# Antibody side chains at the helical face of SdhE

The antibody Fv examined here covers a mostly helical surface, with adjoining loops, on the bacterial FAD assembly factor SdhE.

Target sequence: MQVRLADYPQLRKICWNRRADALLDGAEALALYERNWRHVEPEALDGAERRLIQQLADLYGGGVLNV

Starting Fv: VH: QVELVQSGAEVKKPGESLKISCKGSGYEFGSYSYGWVRQAPGKGLEWMGEINLLLEYMEYSPSFQGQVTISADKSISTAYLQWSSLKASDTAMYYCARLMHSLLVPEYWGQGTLVTVSS VL: DIALTQPASVSGSPGQSITISCTGTSSDSGRLDSVSWYQQHPGKAPKLMIYEVSNRSSGVSNRFSGSKSGNTASLTISGLQAEDEADYYCSSRDDKTFKLVFGGGTKLTVL

Here is the predicted structure of the unmutated complex.
Amino acid sequence: MQVRLADYPQLRKICWNRRADALLDGAEALALYERNWRHVEPEALDGAERRLIQQLADLYGGGVLNV
Amino acid sequence: QVELVQSGAEVKKPGESLKISCKGSGYEFGSYSYGWVRQAPGKGLEWMGEINLLLEYMEYSPSFQGQVTISADKSISTAYLQWSSLKASDTAMYYCARLMHSLLVPEYWGQGTLVTVSS
Amino acid sequence: DIALTQPASVSGSPGQSITISCTGTSSDSGRLDSVSWYQQHPGKAPKLMIYEVSNRSSGVSNRFSGSKSGNTASLTISGLQAEDEADYYCSSRDDKTFKLVFGGGTKLTVL
């Protein structure tokens, strides 16, 4: 799947040095969340980003988040 | 197979504390979210809030924020709903539900825990 | 936050089709893209019937179908049977806050 960086505030924060309109592959997006999870504030994720991370874990992480 | 078993019925007095449980089995408990639903006698379903164990957060409906505590213990595959001070208006059936992994839709439900609060 | 309005009751005869409506009353948050439907028999836990507007949950009869048009979702039960007599609830998450809500419930009577 494709992930638009501009739609996801905490992913955008993790990827501060990329264009806001960048498109990421879903597996890449999951890897970025997993590698940078210490910078994610889970209770501050908006609903769309929560749903995205759940979906990425399901599709590319076997239903888990390796953090 | 997925199963959620809730703790037994409770009869309490106003002002008492209570913690009820929801034990999951047949799956990886810590990978899911769990919601709590209140149903007062003869009334409809009310969403109270949820705990997401994958992302490690809790979220409450506005009516229940500050009124209850939702928690979980992954080591014993159990989610909890807790009151510090019960009111008569807390008399209801309480259901736990496991949400679908990615869609976060309540899918599997416990049998319910009846809580009766009376003088 | 979204509020969901359902009729208090509907009724039908065996073999007929009936439809239960669920209307979002909050204007901008009531798109209902994530509507689910639950069946509850007396004394039992709710059972998920439909999720994401039109997907049947595992083991649910194809007599149950869901749809939406604008700000109103619908559950349709065809070939009505006595065991369909129950309370039915719609549910959705608010598009902005993502908080889940239930409709007020509809009692289906099979005459």

All structures and binding changes come from computational prediction, with nothing measured in the lab. Binder residues are marked VH or VL, and unmarked residues belong to SdhE. Numbering is sequential along each chain. Each step modifies the parent sequence, meaning the best design so far, which stays the same unless a substitution is explicitly carried forward.

## CDR-L3 at the edge of the site

Problem 1. VL Phe98 rests against SdhE Gly47 and Arg51. What does VL F98H do?

Solution. It is predicted to be neutral. Histidine hydrogen-bonds to Arg50 and the Leu45 backbone and touches Asp46 and Gly47, so polar contacts may compensate for the lost phenyl ring.

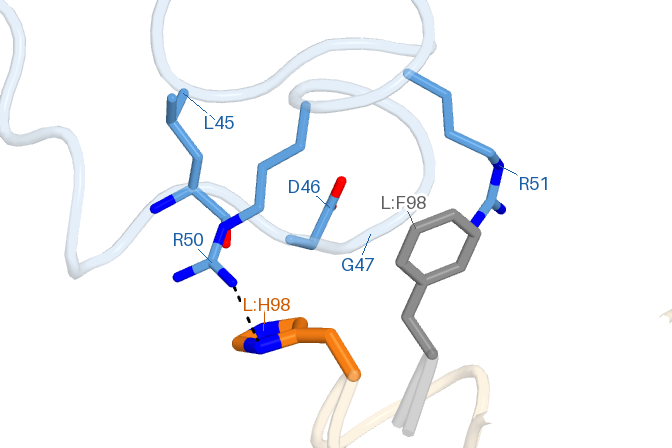
VL F98H, with the old side chain gray, the new one orange, and SdhE Leu45, Asp46, Gly47, Arg50 and Arg51 blue. Throughout, dashed lines are the polar contacts of just the one model drawn; the text follows the consensus of the predictions, so the two can differ.

## The VH loops around SdhE Gln54

Problem 2. In CDR-H2, VH Leu54 packs against Gln54, Val64 and Leu65. How does VH L54V fare?

Solution. Valine is predicted to weaken binding, and no reliable bound arrangement emerges. Being shorter, it may fail to reach the hydrophobic loop residues.

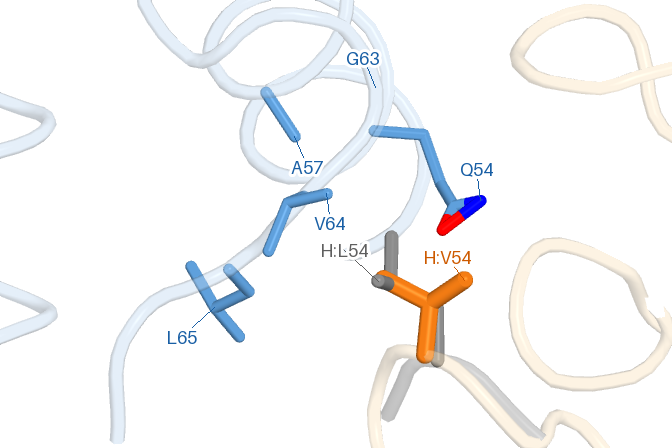
VH L54V beside SdhE Gln54, Val64 and Leu65.

Problem 3. In CDR-H3, VH Leu104 touches Gln54. What follows from VH L104G?

Solution. The substitution is predicted to destabilize the complex, leaving its geometry uncertain. Glycine probably gives up packing and loosens the loop.

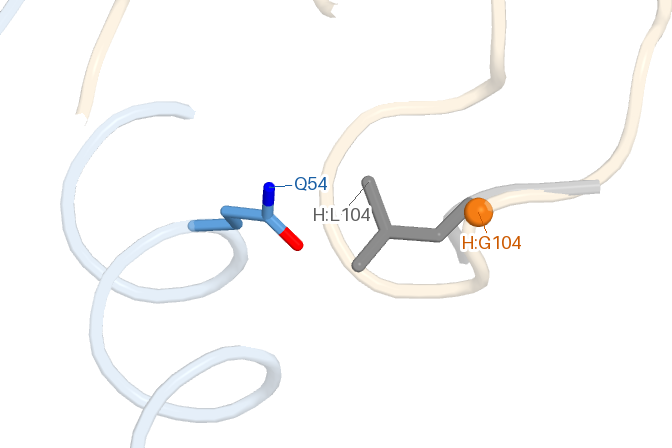
VH L104G beside SdhE Gln54.

Problem 4. VH Leu54 and VH Leu104 both meet Gln54, while VH Tyr57 lies against Pro42, Glu43 and Arg50. What happens with VH L54I, Y57A and L104D together?

Solution. The combination is predicted to be deleterious, with no dependable docking. Three packing side chains change at once, so their effects cannot be separated.

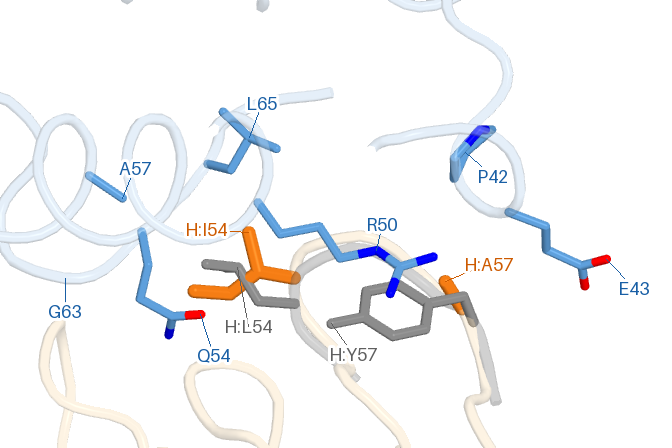
VH L54I and Y57A near SdhE Pro42, Glu43, Arg50, Gln54 and Leu65.

Problem 5. VH Ser33 in CDR-H1 has no consistent target partner, VH Leu54 reaches Val64 and Leu65, and VL Phe98 meets Gly47 and Arg51. What about VH S33G, VH L54Y and VL F98I?

Solution. Together they are predicted to weaken binding, and the Fv cannot be placed confidently. Crowding by tyrosine is one possible cause among several.

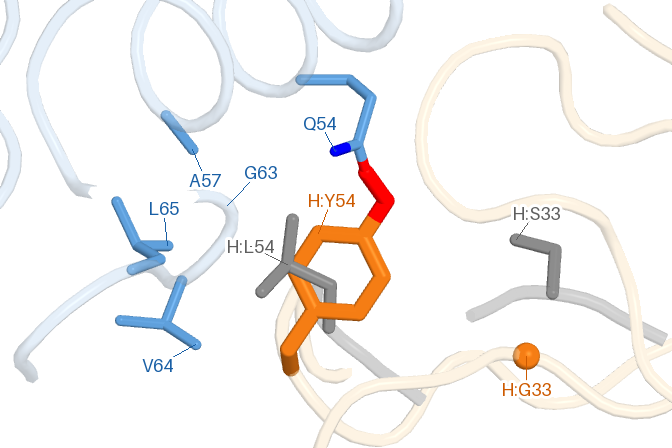
VH L54Y and S33G with SdhE Gln54, Val64 and Leu65.

Problem 6. VH Asn52 in CDR-H2 only grazes Gln54. What is the effect of VH N52T?

Solution. Threonine is predicted to be deleterious and yields no clear binding mode. So slight a contact hardly explains this, though asparagine may help shape the loop.

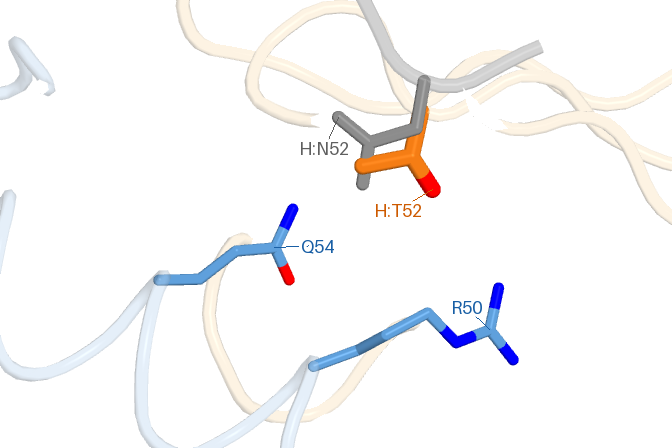
VH N52T near SdhE Arg50 and Gln54.

## Around SdhE Glu43 and Arg50

Problem 7. VH Ser33 lacks a steady contact, VH Tyr57 covers Pro42, Glu43 and Arg50, and VL Phe98 touches Gly47 and Arg51. How do VH S33T, VH Y57E and VL F98Q fare?

Solution. They are predicted to destabilize the complex, and its contacts become uncertain. Losing two aromatic surfaces may contribute.

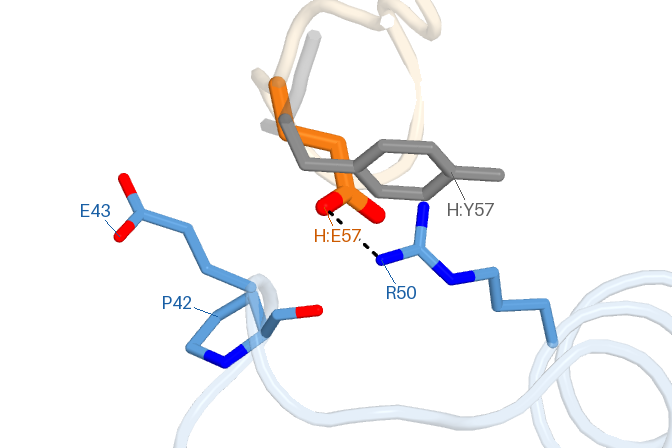
VH Y57E beside SdhE Pro42, Glu43 and Arg50.

Problem 8. VH Glu59 in CDR-H2 forms a salt bridge with Arg50. What does VH E59A do?

Solution. Predicted binding is essentially unchanged. Alanine makes no lasting target contact, suggesting that the bridge barely repays the cost of taking water away from its charges.

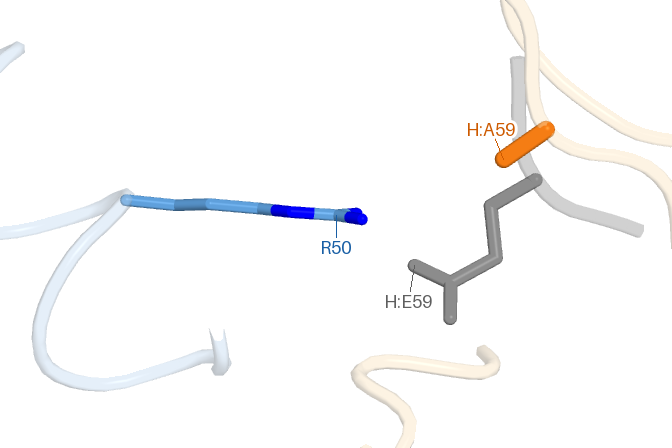
VH E59A near SdhE Arg50.

Problem 9. VH Tyr57 contacts Pro42, Glu43 and Arg50, while VH Leu103 (CDR-H3) and VL Ser34 (CDR-L1) brush Arg51. What comes of VH Y57P, VH L103E and VL S34E?

Solution. This set is predicted to weaken binding, without a trustworthy bound structure. Proline may distort CDR-H2, or the two new acids may repel each other.

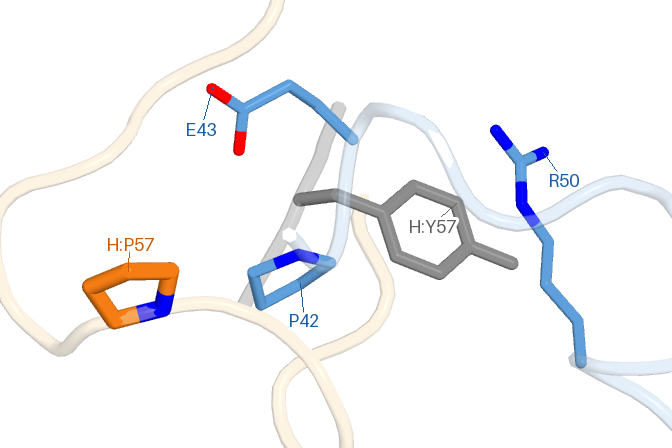
VH Y57P, laid onto the parent sequence's pose, with SdhE Pro42, Glu43 and Arg50.

## CDR-H2 and CDR-H3 across the helical face

Problem 10. VH Asn52 skims Gln54, and VH Leu54 meets Gln54, Val64 and Leu65. VH His101 in CDR-H3 touches Ala57 and Asp58 and hydrogen-bonds with Gln54 and Gly63. What do VH N52D, L54V and H101S do together?

Solution. The trio is predicted to be deleterious, and docking is unresolved. VH L54V was unfavorable alone and could account for this, leaving the other two undetermined.

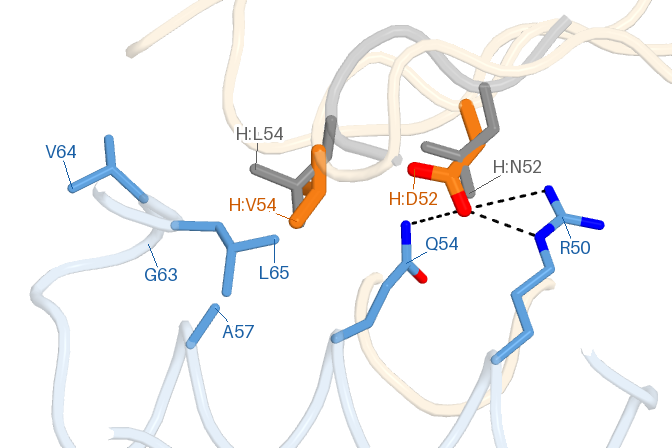
VH L54V and N52D near SdhE Arg50, Gln54, Val64 and Leu65.

Problem 11. The ring of VH Tyr57 lies on Pro42, Glu43 and Arg50. How does VH Y57D fare alone?

Solution. Aspartate is predicted to destabilize the complex, with no convincing placement. It likely sacrifices ring packing while bringing negative charge near Glu43.

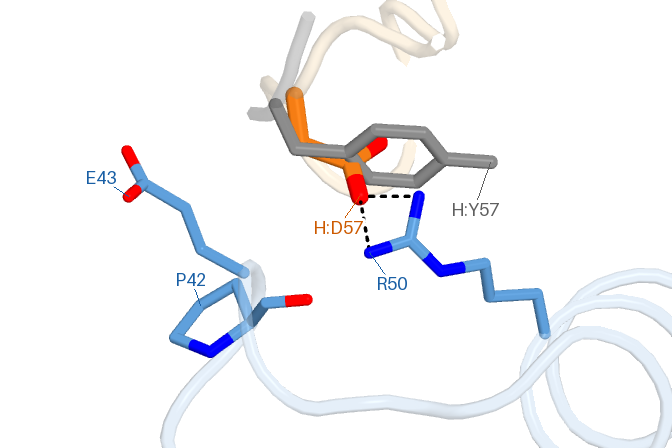
VH Y57D beside SdhE Pro42, Glu43 and Arg50.

Problem 12. VH Leu54 sits against Gln54, Val64 and Leu65. What happens with VH L54W?

Solution. Tryptophan is predicted to weaken binding, and the interface is poorly defined. Since the smaller valine also loses ground, this patch seems to suit leucine's size and shape.

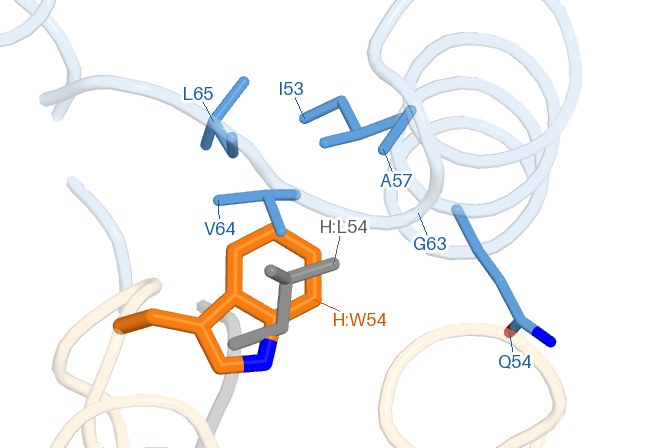
VH L54W among SdhE Ile53, Gln54, Val64 and Leu65.

Problem 13. VH Leu104 contacts only Gln54. What follows from VH L104F?

Solution. Phenylalanine is predicted to strengthen binding greatly and enters the parent sequence. It packs against Arg50, Arg51 and Gln54, plausibly because a broad ring suits these long side chains with flat ends. Nearby, VH Ser31 gains a backbone hydrogen bond to Gln54, and VH His101 trades its bonds with Gln54 and Gly63 for one with Asp58.

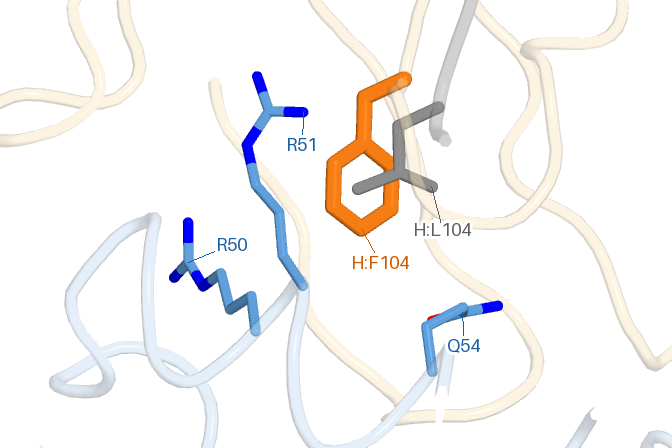
VH L104F beside SdhE Arg50, Arg51 and Gln54.

## Along CDR-H2

Problem 14. VH Leu55 nestles against Trp37, Arg50 and Ile53, while VH Glu56 and VH Met58 lightly touch Pro42 and Glu43, respectively. What do VH L55I, E56G and M58T do?

Solution. They are predicted to be beneficial, and all three join the parent sequence. Isoleucine keeps the same partners, glycine grazes Pro42 and Glu43, and the threonine backbone hydrogen-bonds to Glu43. Removing an acid may let the loop settle closer, although VH Glu59 now approaches the like-charged Glu43. No single substitution can take the credit.

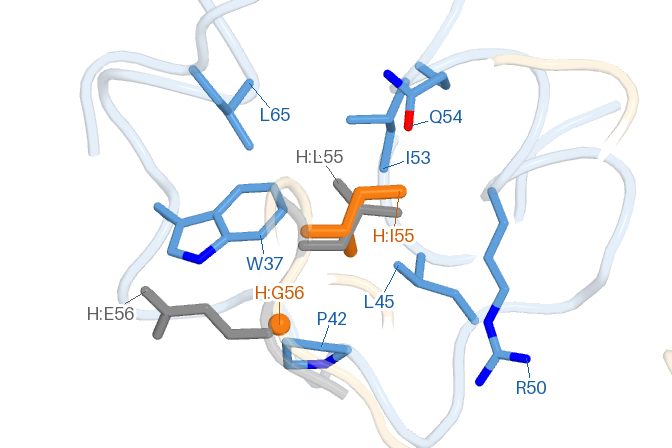
VH L55I and E56G near SdhE Trp37, Pro42, Arg50 and Ile53.

Problem 15. VH Leu54 now touches Gln54, Ala57, Val64 and Leu65, the VH Thr58 backbone bonds to Glu43, and VL Arg93 in CDR-L3 lies near the similarly charged Arg51. What about VH L54Y, VH T58N and VL R93K?

Solution. This step is predicted to destabilize the complex severely, leaving no reliable geometry. Tyrosine may be too bulky, as tryptophan appeared to be, but the other substitutions could also matter.

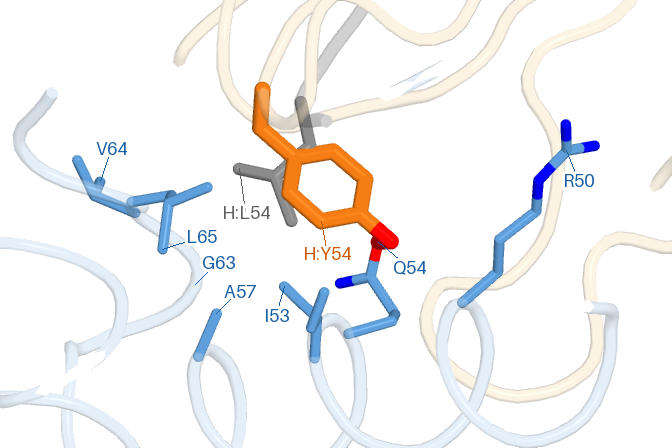
VH L54Y among SdhE Gln54, Ala57, Val64 and Leu65.

Problem 16. VH Thr58 engages Glu43 through its backbone. What is the effect of VH T58I?

Solution. Isoleucine is predicted to be strongly deleterious. The backbone bond survives, while VH Glu59 loses its packing with Arg50 and its closeness to Glu43. These contacts do not explain so large a drop.

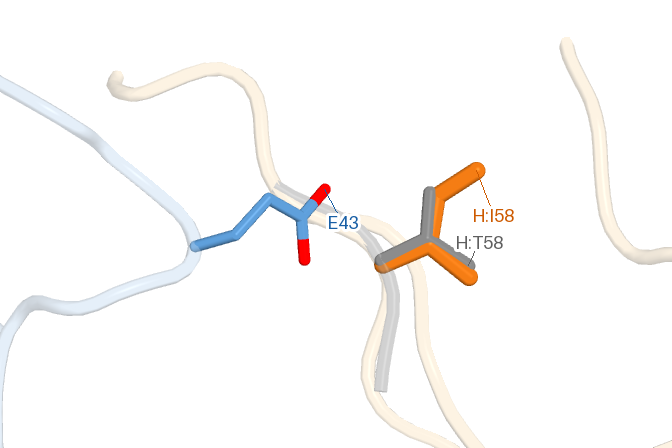
VH T58I beside SdhE Glu43.

## CDR-H3 along SdhE Arg51 to Asp58

Problem 17. VH Ser102 rests on Gln54. How does VH S102Y fare?

Solution. The change is predicted to be neutral. Tyrosine touches Arg51, Gln54 and Gln55, and its backbone hydrogen-bonds to Arg51. The added contact may only offset the cost of immobilizing a larger side chain.

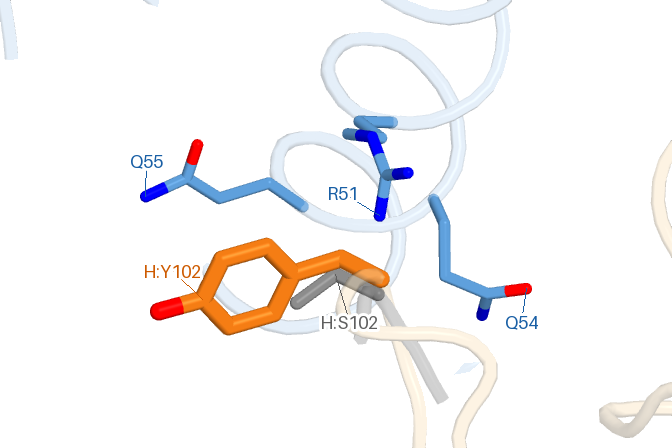
VH S102Y beside SdhE Arg51, Gln54 and Gln55.

Problem 18. VH His101 leans on Gln54 and Asp58, hydrogen-bonding to the latter. What does VH H101S do alone?

Solution. Serine is predicted to stabilize the complex markedly and is carried forward. It hydrogen-bonds to both Gln54 and Asp58, while VH Ile55 gains contact with Pro42. A small hydroxyl side chain may let the Fv seat more closely. In step 10, the accompanying substitutions or the different parent sequence probably masked this benefit.

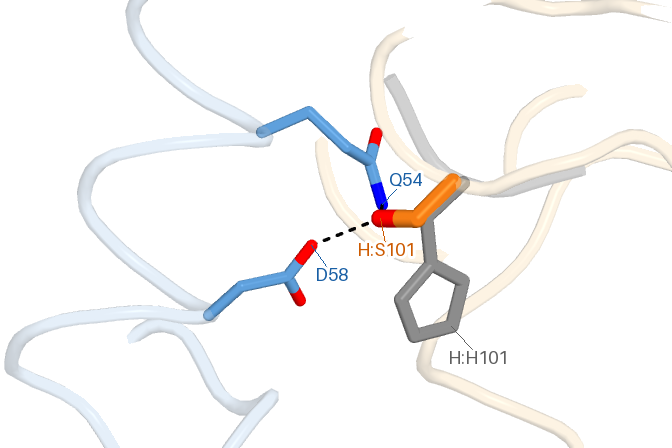
VH H101S beside SdhE Gln54 and Asp58.

## The whole interface

The best design carries VH L55I, E56G, M58T, H101S and L104F, and is predicted to bind far more strongly than the starting Fv, through a confidently modelled interface.

Final Fv: VH: QVELVQSGAEVKKPGESLKISCKGSGYEFGSYSYGWVRQAPGKGLEWMGEINLLIGYTEYSPSFQGQVTISADKSISTAYLQWSSLKASDTAMYYCARLMSSLFVPEYWGQGTLVTVSS VL: DIALTQPASVSGSPGQSITISCTGTSSDSGRLDSVSWYQQHPGKAPKLMIYEVSNRSSGVSNRFSGSKSGNTASLTISGLQAEDEADYYCSSRDDKTFKLVFGGGTKLTVL

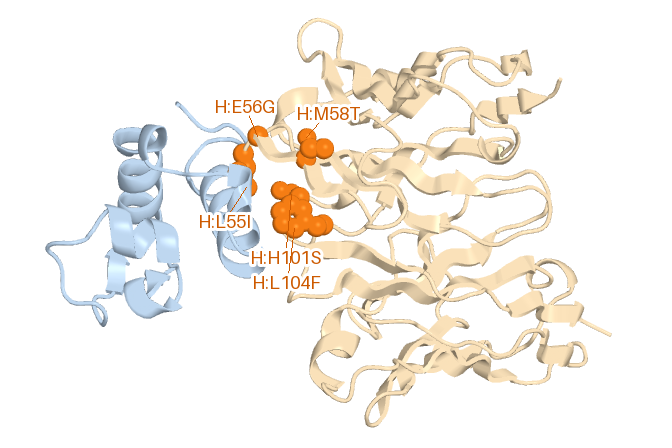
The final complex, with SdhE pale blue, the Fv pale orange, and side chains that differ from the start as orange spheres.

In CDR-H3, the predictions favor phenylalanine at VH 104, against Arg50, Arg51 and Gln54, and a small hydrogen-bonding serine at VH 101, facing Gln54 and Asp58. In CDR-H2, they favor VH Asn52 bonded to Gln54, a medium-sized leucine at VH 54 against Val64 and Leu65, and the VH Tyr57 ring over Pro42, Glu43 and Arg50. Aliphatic VH Ile55, beside Trp37 and Ile53, is favored as part of a set with VH Gly56 and small, polar VH Thr58.

There is more latitude at VH 59, VH 102 and VL 98, each of which accepts a quite different side chain with little predicted effect. The models argue against shrinking or enlarging VH Leu54, replacing VH Tyr57 with an acid, removing the side chain at VH 104, and placing threonine at VH 52 or isoleucine at VH 58.